Mutating a minibinder against an Aha1-like domain

The target is the Activator of Hsp90 ATPase homologue 1/2-like C-terminal domain-containing protein from Corynebacterium.

Target sequence: MSHQRSPETPEMLSYTISGFISRCPVQVYEAIVDHRQLSRHFATGGAQGRMSAGATVTWDFDDGSGPCTVEVLQAAHSRCLILEWSSPDAGEPAGSTTVEFAFEPANDFTRTKLTITESGWPPTTAGTRKALRECHRWTTMLTGLKAWLEHGVVLGRDLHR

Starting binder sequence: MSFVEEVIAELAKLSTKEQQREALEEVAYRASASRLRELLDDPEFSGMLEFYFPEVYRLIRRRAGY

In silico complex, binder last:
Amino acid sequence: MSHQRSPETPEMLSYTISGFISRCPVQVYEAIVDHRQLSRHFATGGAQGRMSAGATVTWDFDDGSGPCTVEVLQAAHSRCLILEWSSPDAGEPAGSTTVEFAFEPANDFTRTKLTITESGWPPTTAGTRKALRECHRWTTMLTGLKAWLEHGVVLGRDLHR
Amino acid sequence: MSFVEEVIAELAKLSTKEQQREALEEVAYRASASRLRELLDDPEFSGMLEFYFPEVYRLIRRRAGY
Repeated sequence: MSHQRSPETPEMLSYTISGFISRCPVQVYEAIVDHRQLSRHFATGGAQGRMSAGATVTWDFDDGSGPCTVEVLQAAHSRCLILEWSSPDAGEPAGSTTVEFAFEPANDFTRTKLTITESGWPPTTAGTRKALRECHRWTTMLTGLKAWLEHGVVLGRDLHR
Repeated sequence: MSFVEEVIAELAKLSTKEQQREALEEVAYRASASRLRELLDDPEFSGMLEFYFPEVYRLIRRRAGY
């Protein structure tokens, strides 16, 4: 039960996660924008189309939610990707969010700090619940990407049976 | 496969910045000016090149005739 709204316009919710991958920014970036790689570690129902600035691509998570459309807003190779999408989730709320990937080289270009920020969730109970579910999805993506790049292992399939 | 895609694929096989710089220098000296212009005309690739490999970026521009 809400008591009172802030006197200022409430800001939409966002969250940030990050982690290190022992691969250079070129390799980490390619593992995301190359639909053949993304299909292995993240969009295991199939990713269609290479991500480049202005592109529209399709991701399928092989979880019964069906394919979703992703708009690539900005792409600076090995530095930054910005997407807009409405993630395929049976839960509420509907609406698009923005996902930003930041790639920072470390250890003389042999490692990458990958930072993922998703924003645009309404500051409501339903918006918070969906943001938490999406935070879990992107955290799972980060760990699956690390496993894929460093060890050639596909973790994302059947992870949450 | 475009020449940009070929160069990216070669860079993605290499583990260190020095190895990538050396590979890009080889491209700069062996590729035709027309091929080098293809690299520079791709804004995503050329932006990455300028940001991470500025000396090689300048070399490629010179050999491309820019």

All structures and outcomes here are computed predictions, and none has been tested in the laboratory.

Round 1. The mutation Q20F replaced a glutamine in the binder's second helix that lay against Phe109, in a loop of the target. The variant ranked far worse than the starting design, which remained the working design. Phe20 still touched Phe109 and also reached the target's Cys24 and Val26, so the added contacts do not explain the result. A rigid aromatic ring may have been hard to accommodate here.

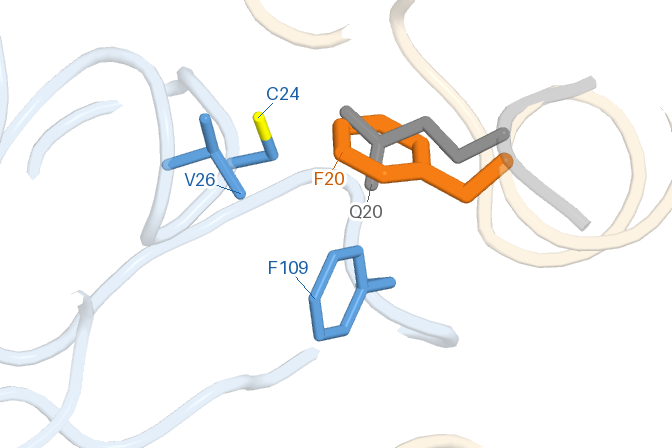
Q20F is shown near the target's Cys24, Val26 and Phe109, with the old side chain in gray, the new one in orange and target residues in blue. Throughout, dashed lines are the polar contacts of just the one model drawn; the description keeps to bonds found in a majority of the models.

Round 2. E44T and Y52F were made together in the binder's fourth helix. Glu44 had hydrogen-bonded to the backbone of the target's Ala53 and rested on Ala75. Tyr52 had hydrogen-bonded to the backbone of the target's Ser78 and lay against Ser78, Arg79, Pro105 and Phe109. The pair ranked far worse and was dropped. No reliable placement on the target was predicted. Threonine is shorter than glutamate and phenylalanine lacks tyrosine's hydroxyl, so both hydrogen bonds were at risk, but the two effects could not be separated.

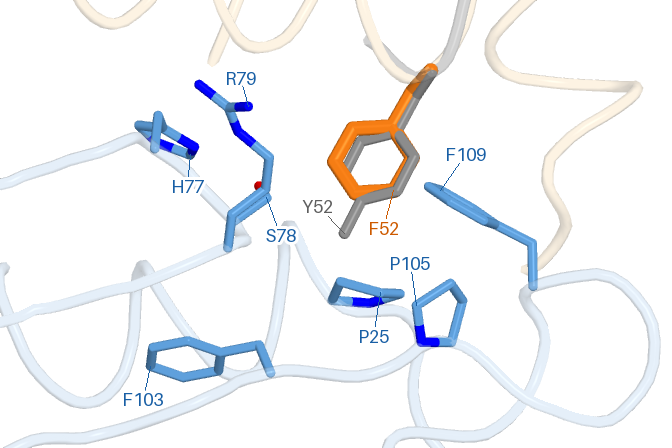
Y52F is overlaid on the earlier design's pose, beside the target's Pro25, His77, Ser78, Arg79, Phe103, Pro105 and Phe109.

Round 3. T16S altered a binder loop residue that only grazed the target's Thr110, while E44V replaced the glutamate bonded to the target's Ala53. Together they ranked far below the working design, and the binder's position became uncertain. Valine has no side-chain group for hydrogen bonding and suits a helix less well than glutamate. That offers a plausible cause, although Ser16 may have contributed.

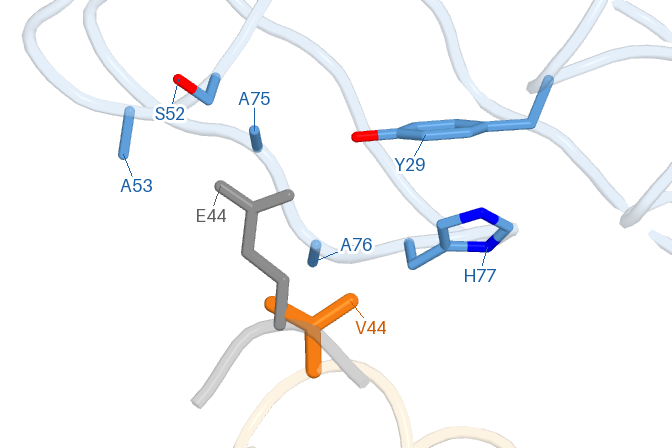
E44V is shown with the target's Tyr29, Ser52, Ala53, Ala75, Ala76 and His77.

Round 4. E44L was combined with Y52F, changing the binder residues that hydrogen-bonded to the target backbone at Ala53 and Ser78. The ranking was again far worse, and the working design stood. The prediction gave no dependable arrangement of the complex. Leucine is comfortable in a helix, but neither new side chain could make its predecessor's hydrogen bond, which suggests that nonpolar bulk was not enough at one or both sites.

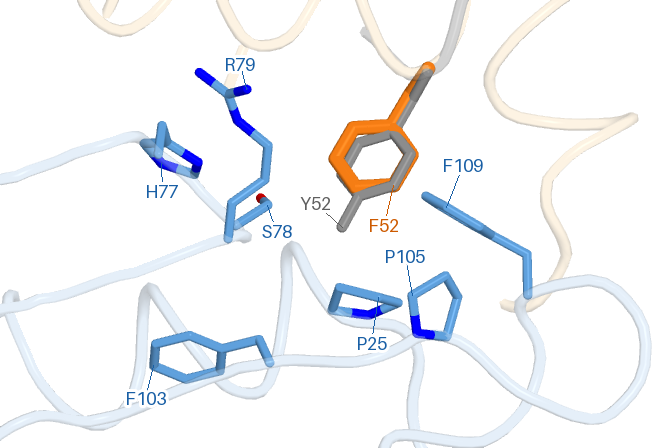
Y52F, superimposed on the earlier design's pose, appears with the target's Pro25, His77, Ser78, Arg79, Phe103, Pro105 and Phe109.

Round 5. A12V and Y52K came next. Ala12, in the binder's first helix, had used its backbone to hydrogen-bond to the target's Gln27, and Tyr52 had rested among the target's Ser78, Arg79, Pro105 and Phe109. This combination ranked far worse and was set aside. Its contacts could not be predicted with confidence. Lysine would exchange a broad ring for a flexible positive side chain near the target's Arg79, while valine branches close to the backbone and can strain a helix. Either could have been responsible.

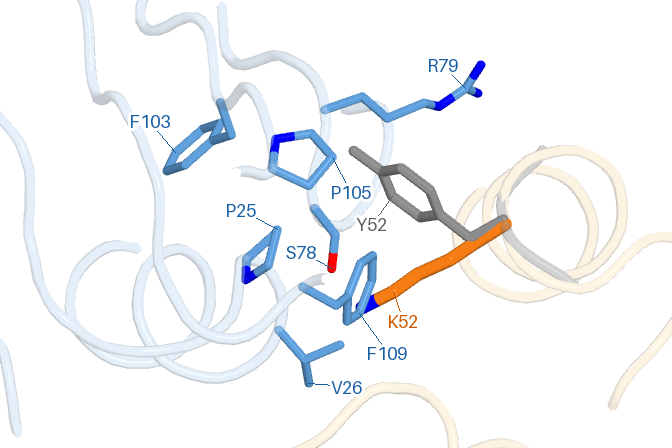
Y52K is laid onto the earlier design's pose, with the target's Pro25, Val26, Ser78, Arg79, Phe103, Pro105 and Phe109.

Round 6. E44Q alone changed the binder glutamate that touched the target's Ala75 and bonded to the backbone of Ala53. The variant ranked far worse, leaving the starting sequence as the working design. The binder again had no well-defined placement. Glutamine keeps nearly the same shape but replaces the charged carboxylate with a neutral amide. The carboxylate itself therefore seemed important, perhaps as a stronger hydrogen-bond acceptor, a reading that also fits the results with threonine, valine and leucine here.

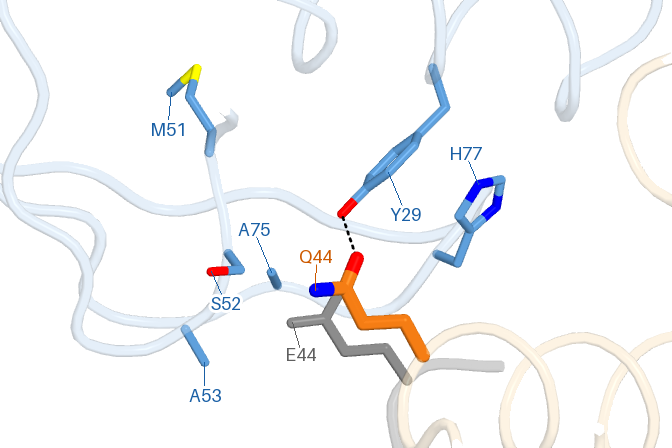
E44Q is shown among the target's Tyr29, Met51, Ser52, Ala53, Ala75 and His77.

Round 7. A12L enlarged the binder alanine whose backbone bonded to the target's Gln27, and S46G changed a fourth-helix serine with no consistent target contact. The pair ranked better and became the working design. Leu12 kept the backbone hydrogen bond and settled against Val26, Gln27 and Glu30 on a target helix, while Gly46 made no lasting contact. Elsewhere, the binder's Ile8 lost touch with the target's His77, and its Gln20 with Phe109. Leucine's coverage of the helix surface is the likelier source of the gain, but neither mutation was tested alone.

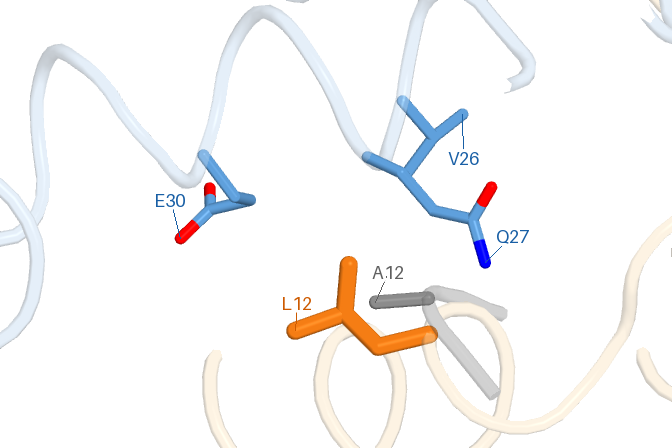
A12L is shown against the target's Val26, Gln27 and Glu30.

Round 8. K17R exchanged one long, positive side chain for another in the binder's second helix, where Lys17 lay along the target's Phe109. The ranking was essentially unchanged, and the working design kept lysine. Arg17 touched the same ring. Both residues have a hydrocarbon stretch that can rest on an aromatic surface, which may be why they were interchangeable.

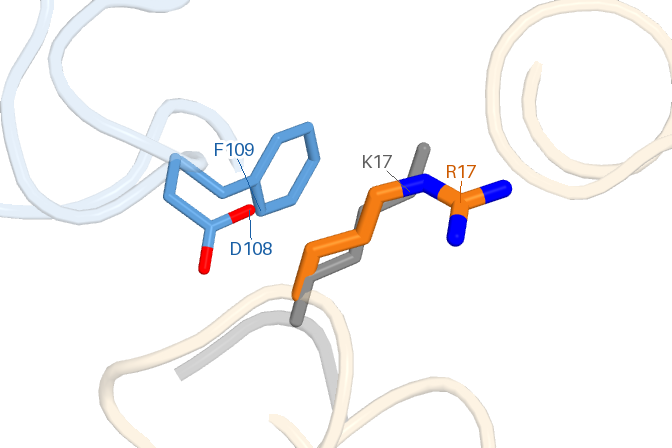
K17R is shown beside the target's Asp108 and Phe109.

Round 9. F53V shrank a residue in the loop after the binder's fourth helix, where Phe53 met the target's Phe109. It ranked worse than the working design and was not kept. Val53 made no persistent contact with the target. The binder's Gln20 regained Phe109, its Met48 reached Ser78, and its Glu44 formed a backbone-to-backbone hydrogen bond with His77. Those additions apparently did not make up for the lost contact between aromatic rings.

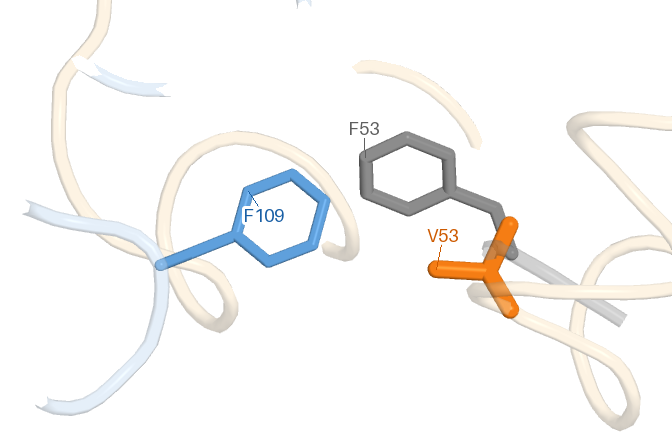
F53V is shown with the target's Phe109.

Round 10. I8W placed tryptophan in the binder's first helix, where Ile8 touched the target's Glu30. The result ranked far worse, so isoleucine stayed. Trp8 contacted the target's Val26 and His77 instead. The binder's Met48 lost His77, while its Glu44 gained His77 but lost both a contact with the target's Ser52 and the hydrogen bond to Ala53. The large ring probably crowded this region and disturbed the fourth helix, showing how one mutation can cost interactions made by other residues.

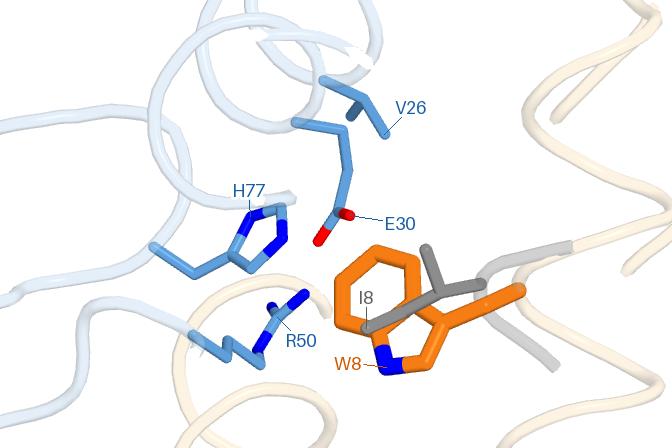
I8W is shown with the target's Val26, Glu30, Arg50 and His77.

Round 11. M48F replaced a methionine in the binder's fourth helix that rested on the target's His77. This variant ranked better and was carried forward as the working design. Phe48 retained His77 and added the target's Val26 and Ser78, and the binder's Gln20 returned to Phe109. A flat, rigid ring probably filled the space between the target's helix and its His77 loop more fully than flexible methionine had.

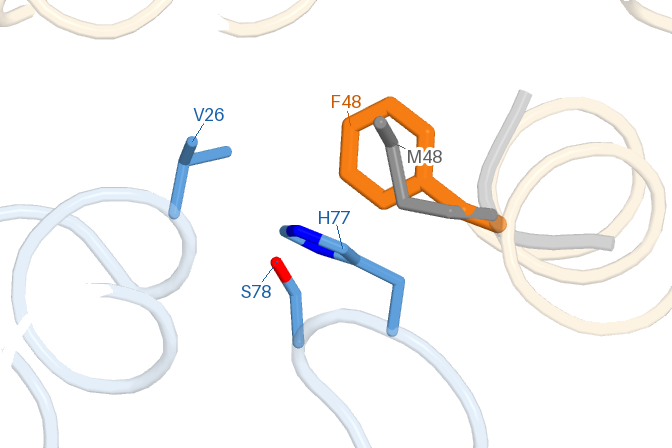
M48F is shown among the target's Val26, His77 and Ser78.

Round 12. Q20L changed the second-helix glutamine of the binder, which was once more touching the target's Phe109. The ranking improved, and Leu20 joined the working design. It kept the Phe109 contact, and the binder's Leu14 gained a backbone hydrogen bond to the target's Gln27. Leucine likely suited the aromatic surface better than a polar amide did. Phenylalanine had ranked far worse here in round 1, although in an earlier design, so size and shape seemed to matter along with hydrophobicity.

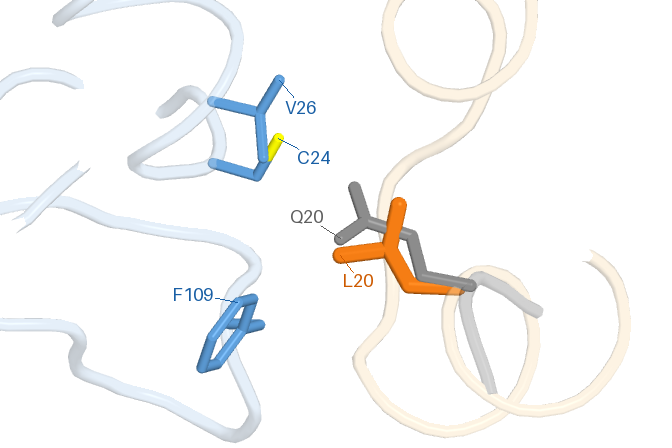
Q20L is shown near the target's Cys24, Val26 and Phe109.

Round 13. L12F put a ring in place of the binder leucine that covered the target's Val26, Gln27 and Glu30 and bonded to Gln27 through its backbone. It ranked worse, and leucine was retained. Phe12 preserved the hydrogen bond and the contacts with Gln27 and Glu30, but no longer touched Val26. Leucine's forked tip probably reached that nonpolar neighbor more easily than a flat ring could.

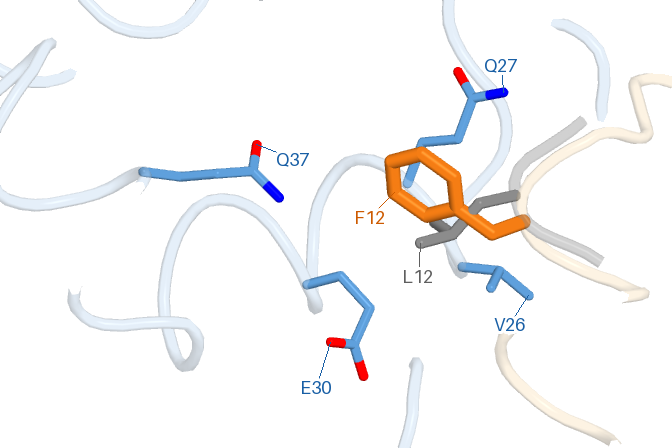
L12F is shown with the target's Val26, Gln27, Glu30 and Gln37.

Round 14. Y52L replaced the binder tyrosine that hydrogen-bonded to the backbone of the target's Ser78 and touched Ser78, Arg79, Pro105 and Phe109. The variant ranked below the working design and was discarded. Leu52 held on to Arg79 and Phe109 but lost Ser78, Pro105 and the hydrogen bond. With tyrosine changed on its own, the result suggested that its reach, its hydroxyl or both were useful, consistent with the paired mutations tried here earlier.

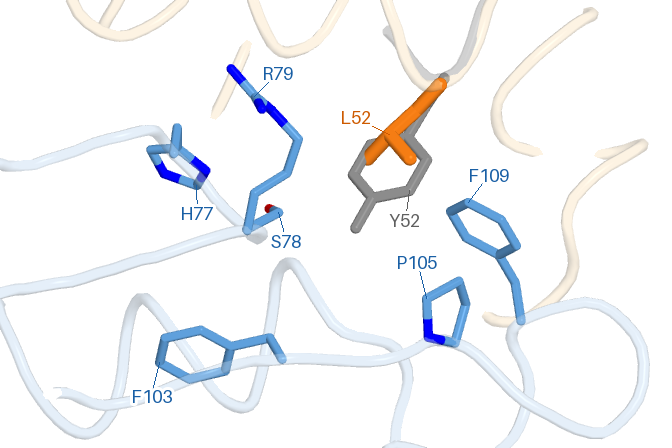
Y52L is shown with the target's His77, Ser78, Arg79, Phe103, Pro105 and Phe109.

Round 15. T16L changed the binder loop threonine that lightly brushed the target's Asp108, Phe109 and Thr110. The ranking was far worse, and the working design was left as it was. No trustworthy binding position emerged. Such slight contacts do not explain so large an effect. Threonine just before a helix often caps it by hydrogen-bonding to the backbone, so Thr16 may have supported the binder's own fold. Serine can also cap, but it was tried only alongside a mutation of Glu44.

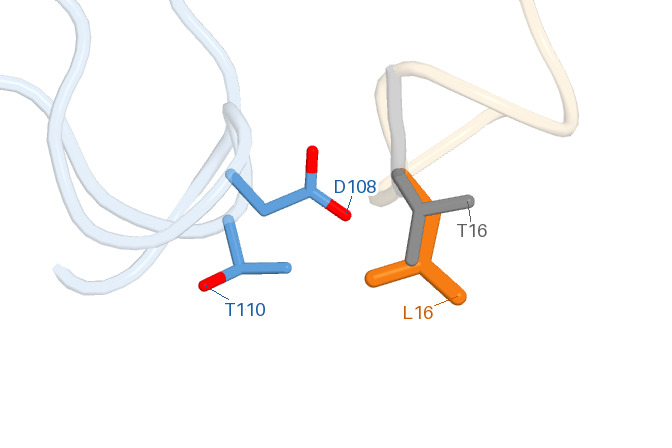
T16L is overlaid on the earlier design's pose, near the target's Asp108 and Thr110.

Round 16. L14F enlarged a binder loop residue whose backbone hydrogen-bonded to the target's Gln27. The two designs ranked about equally, and leucine stayed. Phe14 made the same backbone bond and added no target contact. Because the interaction ran through the main chain, the choice between these side chains probably mattered little.

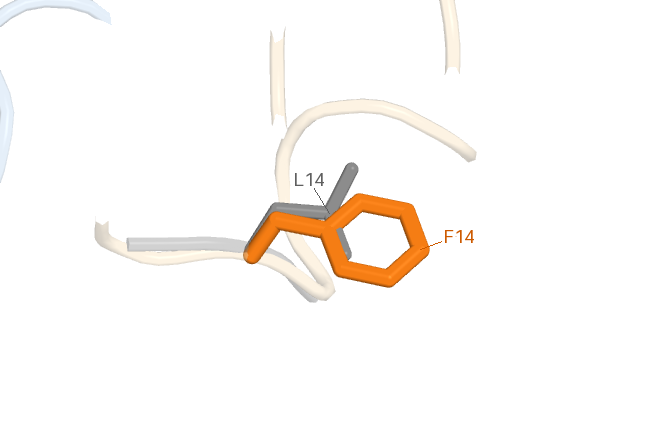
L14F is shown with no target residue close enough to be drawn.

Round 17. L12I and T16M were made together. The binder's Leu12 had covered the target's Val26, Gln27 and Glu30, with a backbone bond to Gln27, while Thr16 skimmed Asp108, Phe109 and Thr110. The pair ranked far worse and was not adopted. The prediction could not place the binder reliably. Methionine, like leucine, would remove the possible helix cap at position 16, and isoleucine's branch near the backbone might fit position 12 poorly. Their separate effects remained unknown.

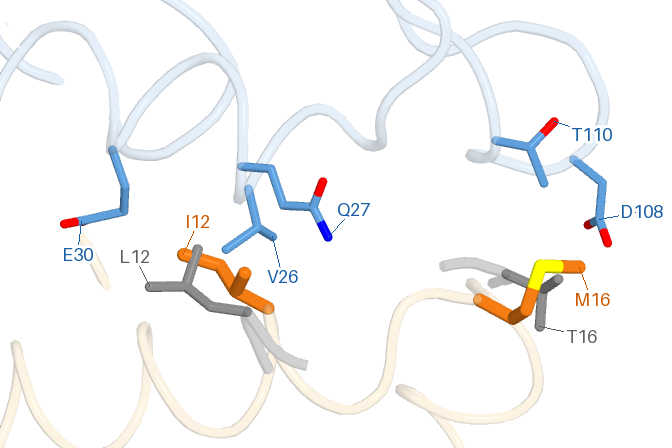
L12I and T16M are superimposed on the earlier design's pose, with the target's Val26, Gln27, Glu30, Asp108 and Thr110.

The best design overall was the one reached in round 12, carrying A12L, Q20L, S46G and M48F. It ranked far better than the starting design, and its interface was predicted with confidence.

Final binder sequence: MSFVEEVIAELLKLSTKEQLREALEEVAYRASASRLRELLDDPEFGGFLEFYFPEVYRLIRRRAGY

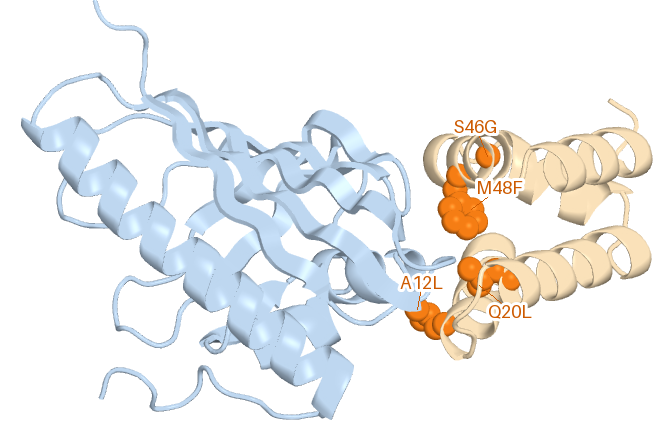
The final complex is shown with the target in pale blue, the binder in pale orange and the side chains that differ from the start as orange spheres.

For this target, the predictions favor nonpolar side chains of well-matched size on two patches. Around the target's Val26, Gln27, Glu30 and His77, they favor the binder's Ile8, Leu12 and Phe48, supported by backbone hydrogen bonds from positions 12 and 14 to Gln27. Around the target's Phe109, they favor the binder's Leu20, the ring of Phe53 and a long side chain such as lysine or arginine at position 17.

The predictions also favor two polar anchors to the target backbone: the carboxylate of the binder's Glu44 at Ala53, and the hydroxyl of its Tyr52 at Ser78. The ring of Tyr52 additionally lies against the target's Pro105, Phe109 and Arg79, the last of which also meets the binder's Phe51. They favor keeping the binder's Thr16 as well, despite its slight contact. They disfavor neutral replacements for Glu44, smaller side chains at binder positions 52 and 53, leucine at 16, and bulky rings at 8, 12 and 20.